# Side-chain preferences of a minibinder against GADD45 gamma

The target is growth arrest and DNA damage-inducible protein GADD45 gamma: MTLEETQGQEPVPAGKDWMQGAGKALHELLVSAQRRGCLTAGVYESAKLMNVDPDNVAFCVLAADEEDEGDIALQIHFTLIQAFCCENDIDIVRVSDLPKLAAALGSGEESGEPRDLHCILITNPNEDGWKDPSLEKLNCFCEESRNINEWVPTIALPE

The starting design is a helical minibinder of 65 residues: NLWMRRFRRLMRRFGGRRVARFVARMFEEHIRRYPNSEEKQRALFEHVEEFLEILYEAEAARRNN

The site spans two helical stretches of the target, Val43 to Asn51 and Gly70 to Glu87, where nonpolar side chains such as Ile76, Leu80 and Phe84 lie alongside the more polar Tyr44, His77 and Glu87. The binder approaches it mainly with its second and third helices. All structures and binding outcomes described here are computed predictions, with no measurements behind them. Each variant is built from, and compared with, the best design so far, called the incumbent.

## Nonpolar contacts of the second and third helices

The first variant changes binder Leu55 to Phe. The predicted effect is neutral, and the starting design remains the incumbent. From the third helix, leucine meets target Ala47, Met50, Leu80 and Phe84. Phenylalanine keeps these partners except Leu80, which it trades for Ile81, suggesting that the patch accommodates a larger nonpolar group without rewarding it.

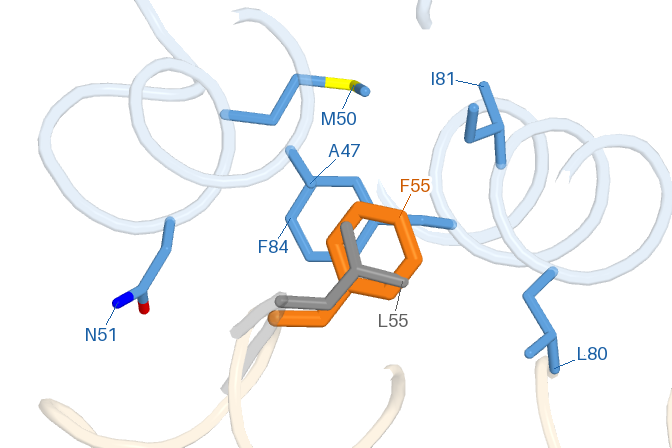
Binder Leu55 to Phe, with the old side chain in gray, the new in orange, and target residues including Ala47, Met50, Leu80, Ile81 and Phe84 in blue. These views use one predicted model apiece and draw its polar contacts as dashes; the description keeps to bonds found in a majority of the models.

Changing Met26 to Leu, in the binder's second helix, has a large positive predicted effect, and this variant becomes the incumbent. Methionine lies against target Ile76 and Thr79, whereas leucine lies against Gln75 and Ile76. Elsewhere, binder Val23 gains contact with target Ile76 and Thr79, and binder Glu29 with Ile72, while binder Arg18, Phe22 and Leu44 part from Glu87, Ala83 and Ile76, respectively. The shorter, branched side chain may let the helix settle differently on the target, spreading the benefit beyond one position.

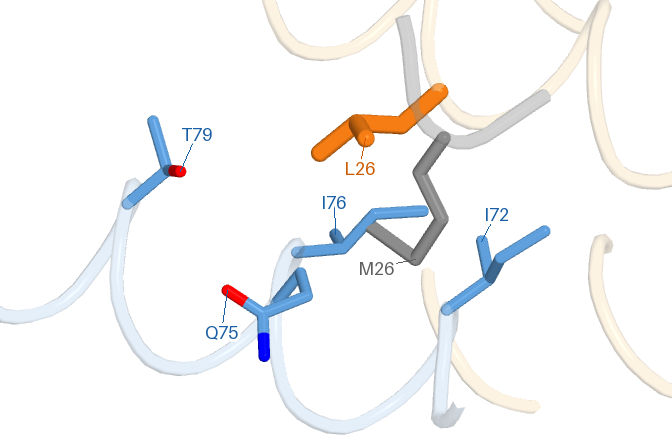
Binder Met26 to Leu beside target Ile72, Gln75, Ile76 and Thr79, with the old binder superimposed on the new pose.

## The central patch and its neighbors

For Tyr56 to Lys, in the loop after the binder's third helix, the predicted effect is strongly negative, so tyrosine stays. In the incumbent its ring rests on target Phe84; with lysine, the binder cannot be placed reliably. A flexible, charged chain is plausibly a poor substitute for a ring against this aromatic surface.

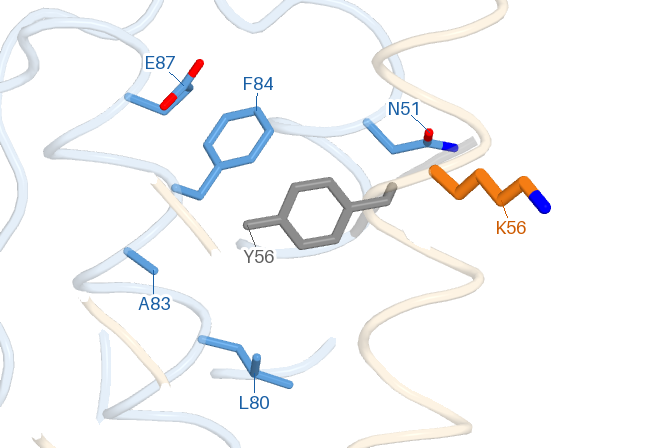
Binder Tyr56 to Lys, shown with target Ala83, Phe84 and Glu87.

The replacement of binder Phe51 to Asp carries a large negative predicted effect and is dropped. Phenylalanine reaches from the third helix to target Val43, Tyr44, Ala47, His77, Leu80 and Ile81, bridging both stretches of the site. The variant has no dependable bound model, but aspartate would presumably leave this largely nonpolar pocket underfilled and bring a charge that is costly to bury.

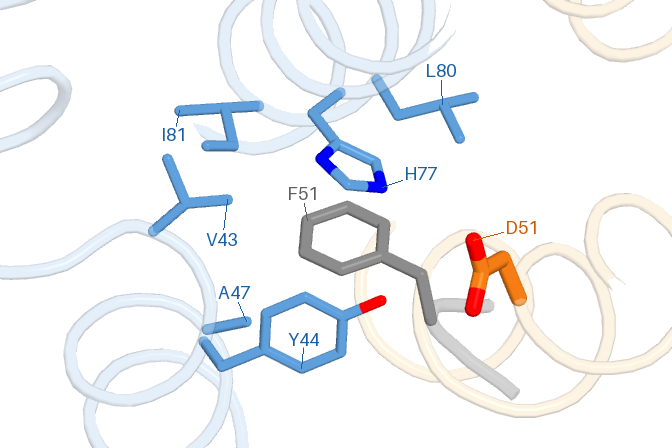
Binder Phe51 to Asp, overlaid on the earlier design's pose, among target Val43, Tyr44, Ala47, His77, Leu80 and Ile81.

With binder Phe51 to His, the predicted effect is again strongly negative, and the incumbent stands. The well-defined seating of phenylalanine gives way to an uncertain binding arrangement. Histidine is aromatic but smaller and more polar, so a ring alone appears insufficient here.

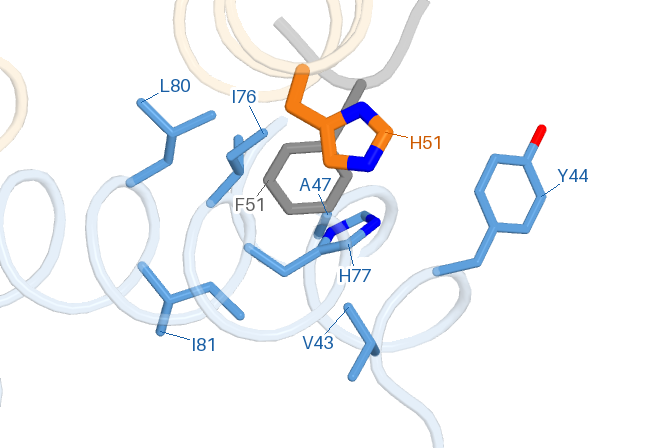
Binder Phe51 to His, with surrounding target residues including Tyr44, Ile76, His77 and Leu80.

Changing Val48 to Trp, a turn earlier on the same binder helix, produces a large negative predicted effect; valine is retained. It sits against target Ile76, whereas the tryptophan variant has no trustworthy placement. The bulky indole probably needs more room than the facing helices allow.

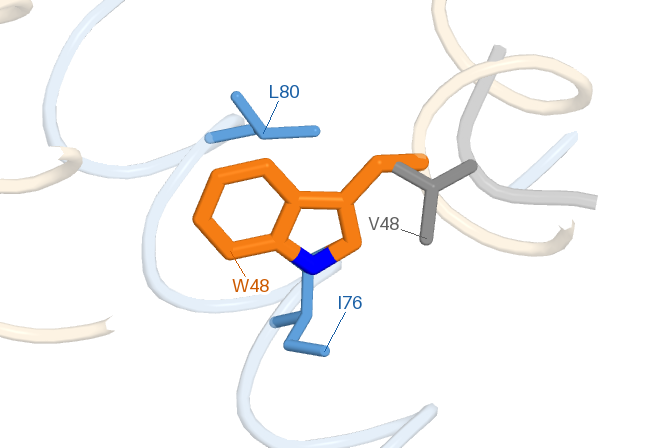
Binder Val48 to Trp beside target Ile76 and Leu80.

The predicted effect of binder Phe51 to Pro is strongly negative, and the variant is set aside. Its bound geometry is unresolved. Proline is unlikely to span the pocket between target Val43 and Ile81 as phenylalanine does, and, lacking a backbone amide hydrogen, it may also distort the binder's helix.

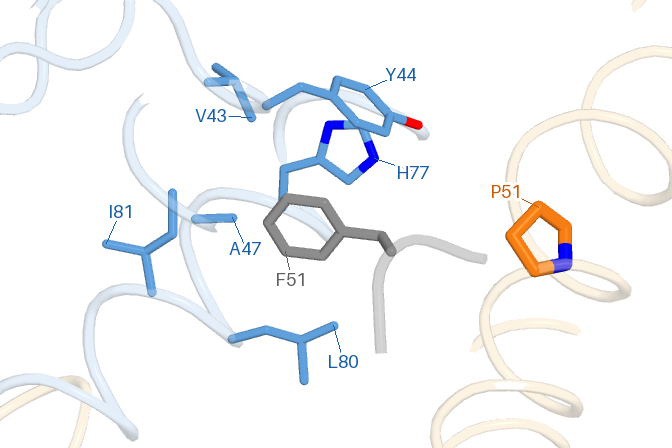
Binder Phe51 to Pro, overlaid on the earlier design's pose, near target Val43, Tyr44, His77 and Ile81.

One variant combines Phe22 to Leu in the binder's second helix with Leu52 to Phe in its third. The predicted effect is negative, and neither replacement is kept. Position 22 touches target Thr79 with either side chain, while position 52 loses target Leu80 and finds no consistent partner. That loss could explain the result, although the two replacements are not tested separately.

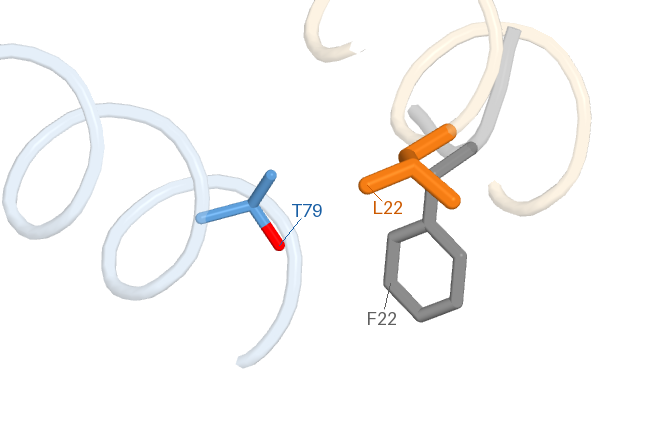
Binder Phe22 to Leu beside target Thr79.

Binder Tyr56 to Gln has a large negative predicted effect, leaving the incumbent unchanged. Tyrosine's contact with target Phe84 is at stake, and no reliable complex emerges for glutamine. Because glutamine is uncharged, the loss of the ring is a likelier explanation for both this result and that of lysine than charge alone.

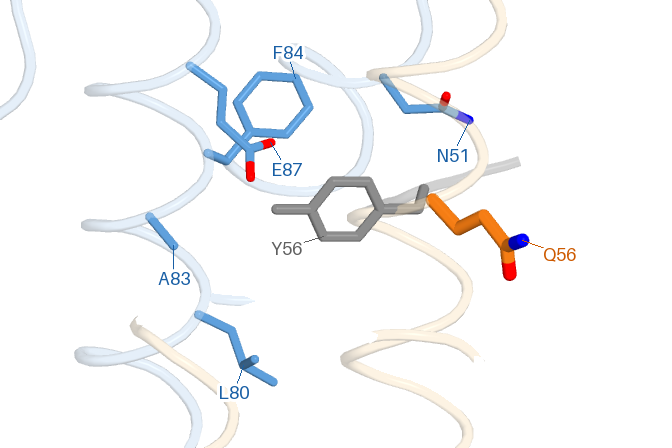
Binder Tyr56 to Gln, overlaid on the earlier design's pose, near target Ala83, Phe84 and Glu87.

## Polar contacts and the interface rim

For His47 to Asp, in the binder's third helix, the predicted effect is positive, and the variant takes over as incumbent. Histidine, by this stage, touches target Tyr44 and hydrogen-bonds to it. Aspartate also bonds to Tyr44, adds a backbone hydrogen bond to that residue, and forms a hydrogen bond with target His77. A compact acceptor seems well matched to these polar groups at the pocket's edge.

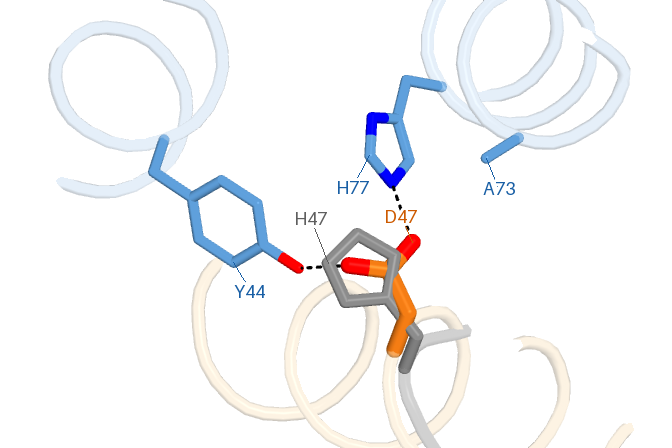
Binder His47 to Asp with target Tyr44, Ala73 and His77.

The next variant pairs Gly15 to Leu, in a binder loop, with Glu57 to Pro, at the start of the fourth helix. Together they have a positive predicted effect, and both enter the incumbent. Glycine has no persistent partner, whereas leucine reaches target Leu80. Proline rests against target Asn51, which glutamate only grazes, and binder Tyr56 regains a hydrogen bond to target Glu87 present in the starting design. Added nonpolar contact and a stiffer backbone may both help, but their contributions cannot be separated.

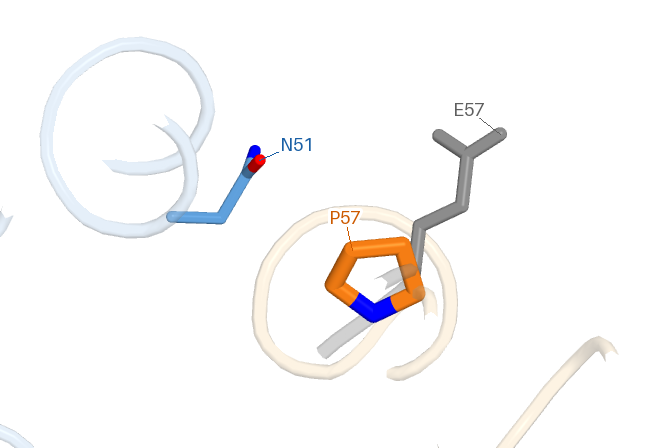
Binder Glu57 to Pro beside target Asn51.

Changing Glu50 to Arg in the binder's third helix is neutral in its predicted effect, so glutamate remains. Both side chains lie against target Tyr44, and arginine adds a hydrogen bond to it. Competition from water or the cost of ordering a long side chain may offset that bond.

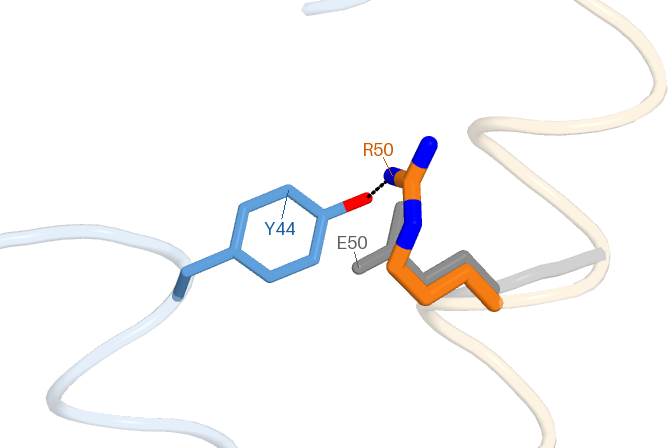
Binder Glu50 to Arg beside target Tyr44.

Phe27 to Ile, in the binder's second helix, has essentially no predicted effect and is not carried forward. Either residue merely brushes target Ile76, consistent with a peripheral position that tolerates both nonpolar shapes.

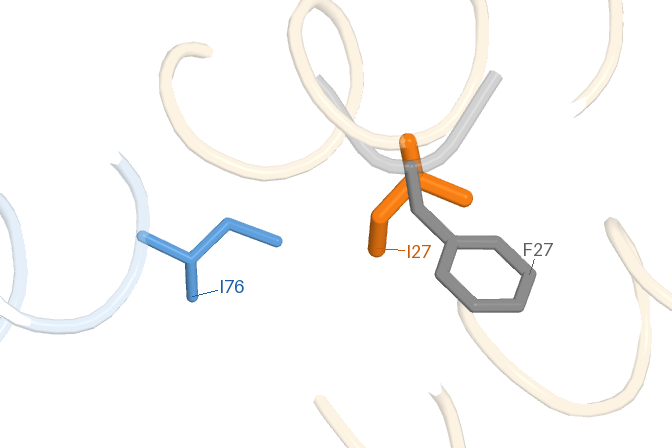
Binder Phe27 to Ile beside target Ile76.

## The binding face of the third helix and its loop

When binder Leu55 to Val is combined with Tyr56 to Phe, the predicted effect is negative, and the incumbent holds. Valine keeps leucine's contact with target Phe84 but loses Ala47, Met50 and Leu80. Phenylalanine also stays on Phe84, but lacks the hydroxyl that bonds to target Glu87. Reduced packing, the missing hydrogen bond, or both could be responsible.

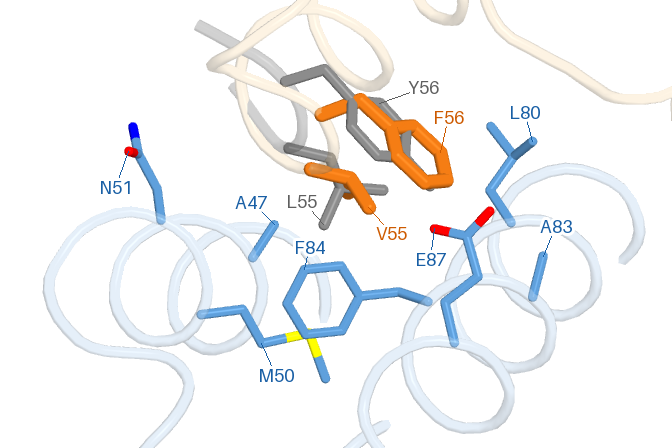
Binder Leu55 to Val and Tyr56 to Phe, with target residues including Ala47, Met50, Leu80, Phe84 and Glu87.

Binder Asp47 to Trp together with Val48 to Asn gives a large negative predicted effect, and both are discarded. Tryptophan touches target His77 but forfeits aspartate's hydrogen bonds to Tyr44 and His77. Where valine sits against target Ile76, asparagine only skims Ile76, His77 and Leu80. The pair appears to mismatch a polar position and a nonpolar one at once, though the share of each is unknown.

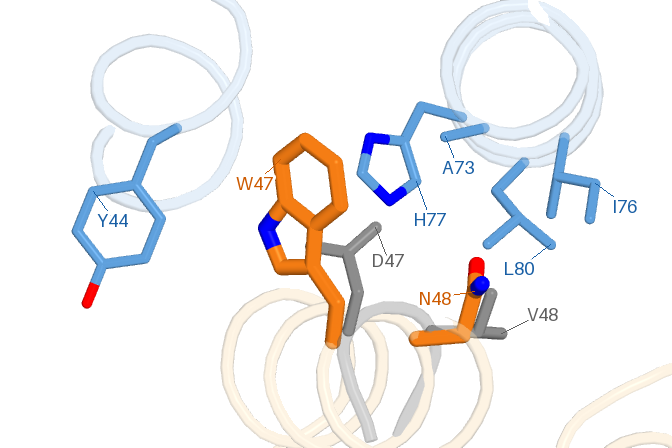
Binder Asp47 to Trp and Val48 to Asn among target Tyr44, Ala73, Ile76, His77 and Leu80.

For binder Phe51 to Asn, the predicted effect is strongly negative, and phenylalanine is kept. Asparagine touches and hydrogen-bonds to target His77, but loses Val43, Tyr44, Ala47, Leu80 and Ile81. Binder Ile54 also loses its contact with target Tyr44 and its backbone hydrogen bond to target Asn51. As with aspartate, histidine and proline, the likely deficit is a broad nonpolar surface, for which the new hydrogen bond does not seem to compensate.

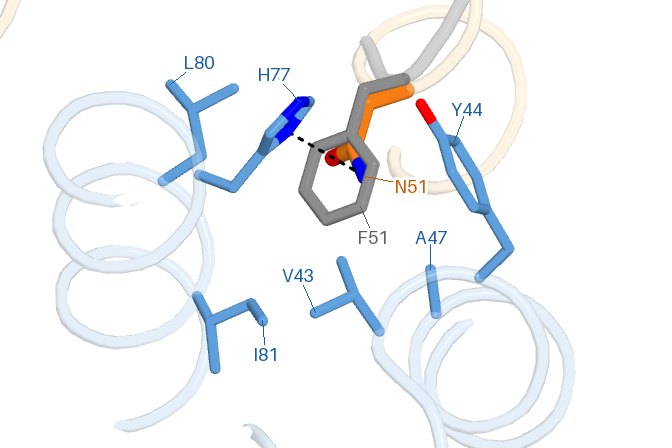
Binder Phe51 to Asn among target Val43, Tyr44, Ala47, His77, Leu80 and Ile81.

## The interface as a whole

The best design carries Gly15 to Leu, Met26 to Leu, His47 to Asp and Glu57 to Pro, whose combined predicted effect relative to the start is strongly positive.

Its sequence is: NLWMRRFRRLMRRFLGRRVARFVARLFEEHIRRYPNSEEKQRALFEDVEEFLEILYPAEAARRNN

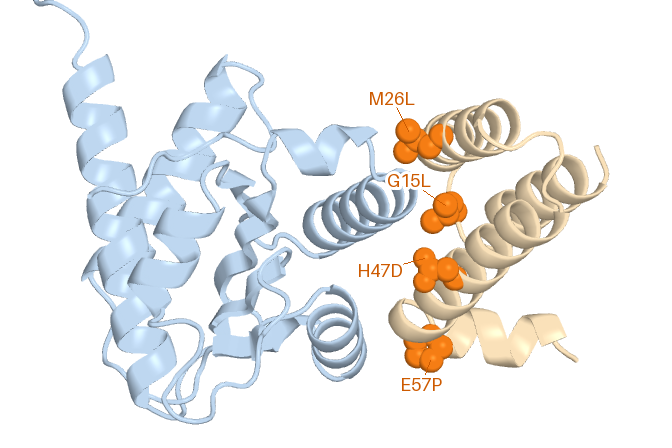
The whole final complex, with the target in pale blue, the binder in pale orange and side chains that differ from the start as orange spheres.

The predictions favor a nonpolar core built around binder Phe51, whose ring bridges the two stretches of the site. Around it they prefer a compact valine at 48 against target Ile76, leucine or phenylalanine at 55, and tyrosine at 56, which offers a ring to target Phe84 and a hydroxyl to Glu87. On the binder's second helix, leucine is much preferred to methionine at 26. At binder position 47, they favor aspartate, a short acceptor for target Tyr44 and His77. Binder Leu15 and Pro57 are supported as a pair.

The predictions argue against smaller or more polar residues at binder position 51, tryptophan at 48, and flexible polar chains at 56. Phenylalanine at 52, valine at 55, tryptophan at 47 and asparagine at 48 are also suspect, though each appears only in a double replacement. Overall, the modelled site favors hydrogen bonds that supplement its nonpolar packing over those that replace it.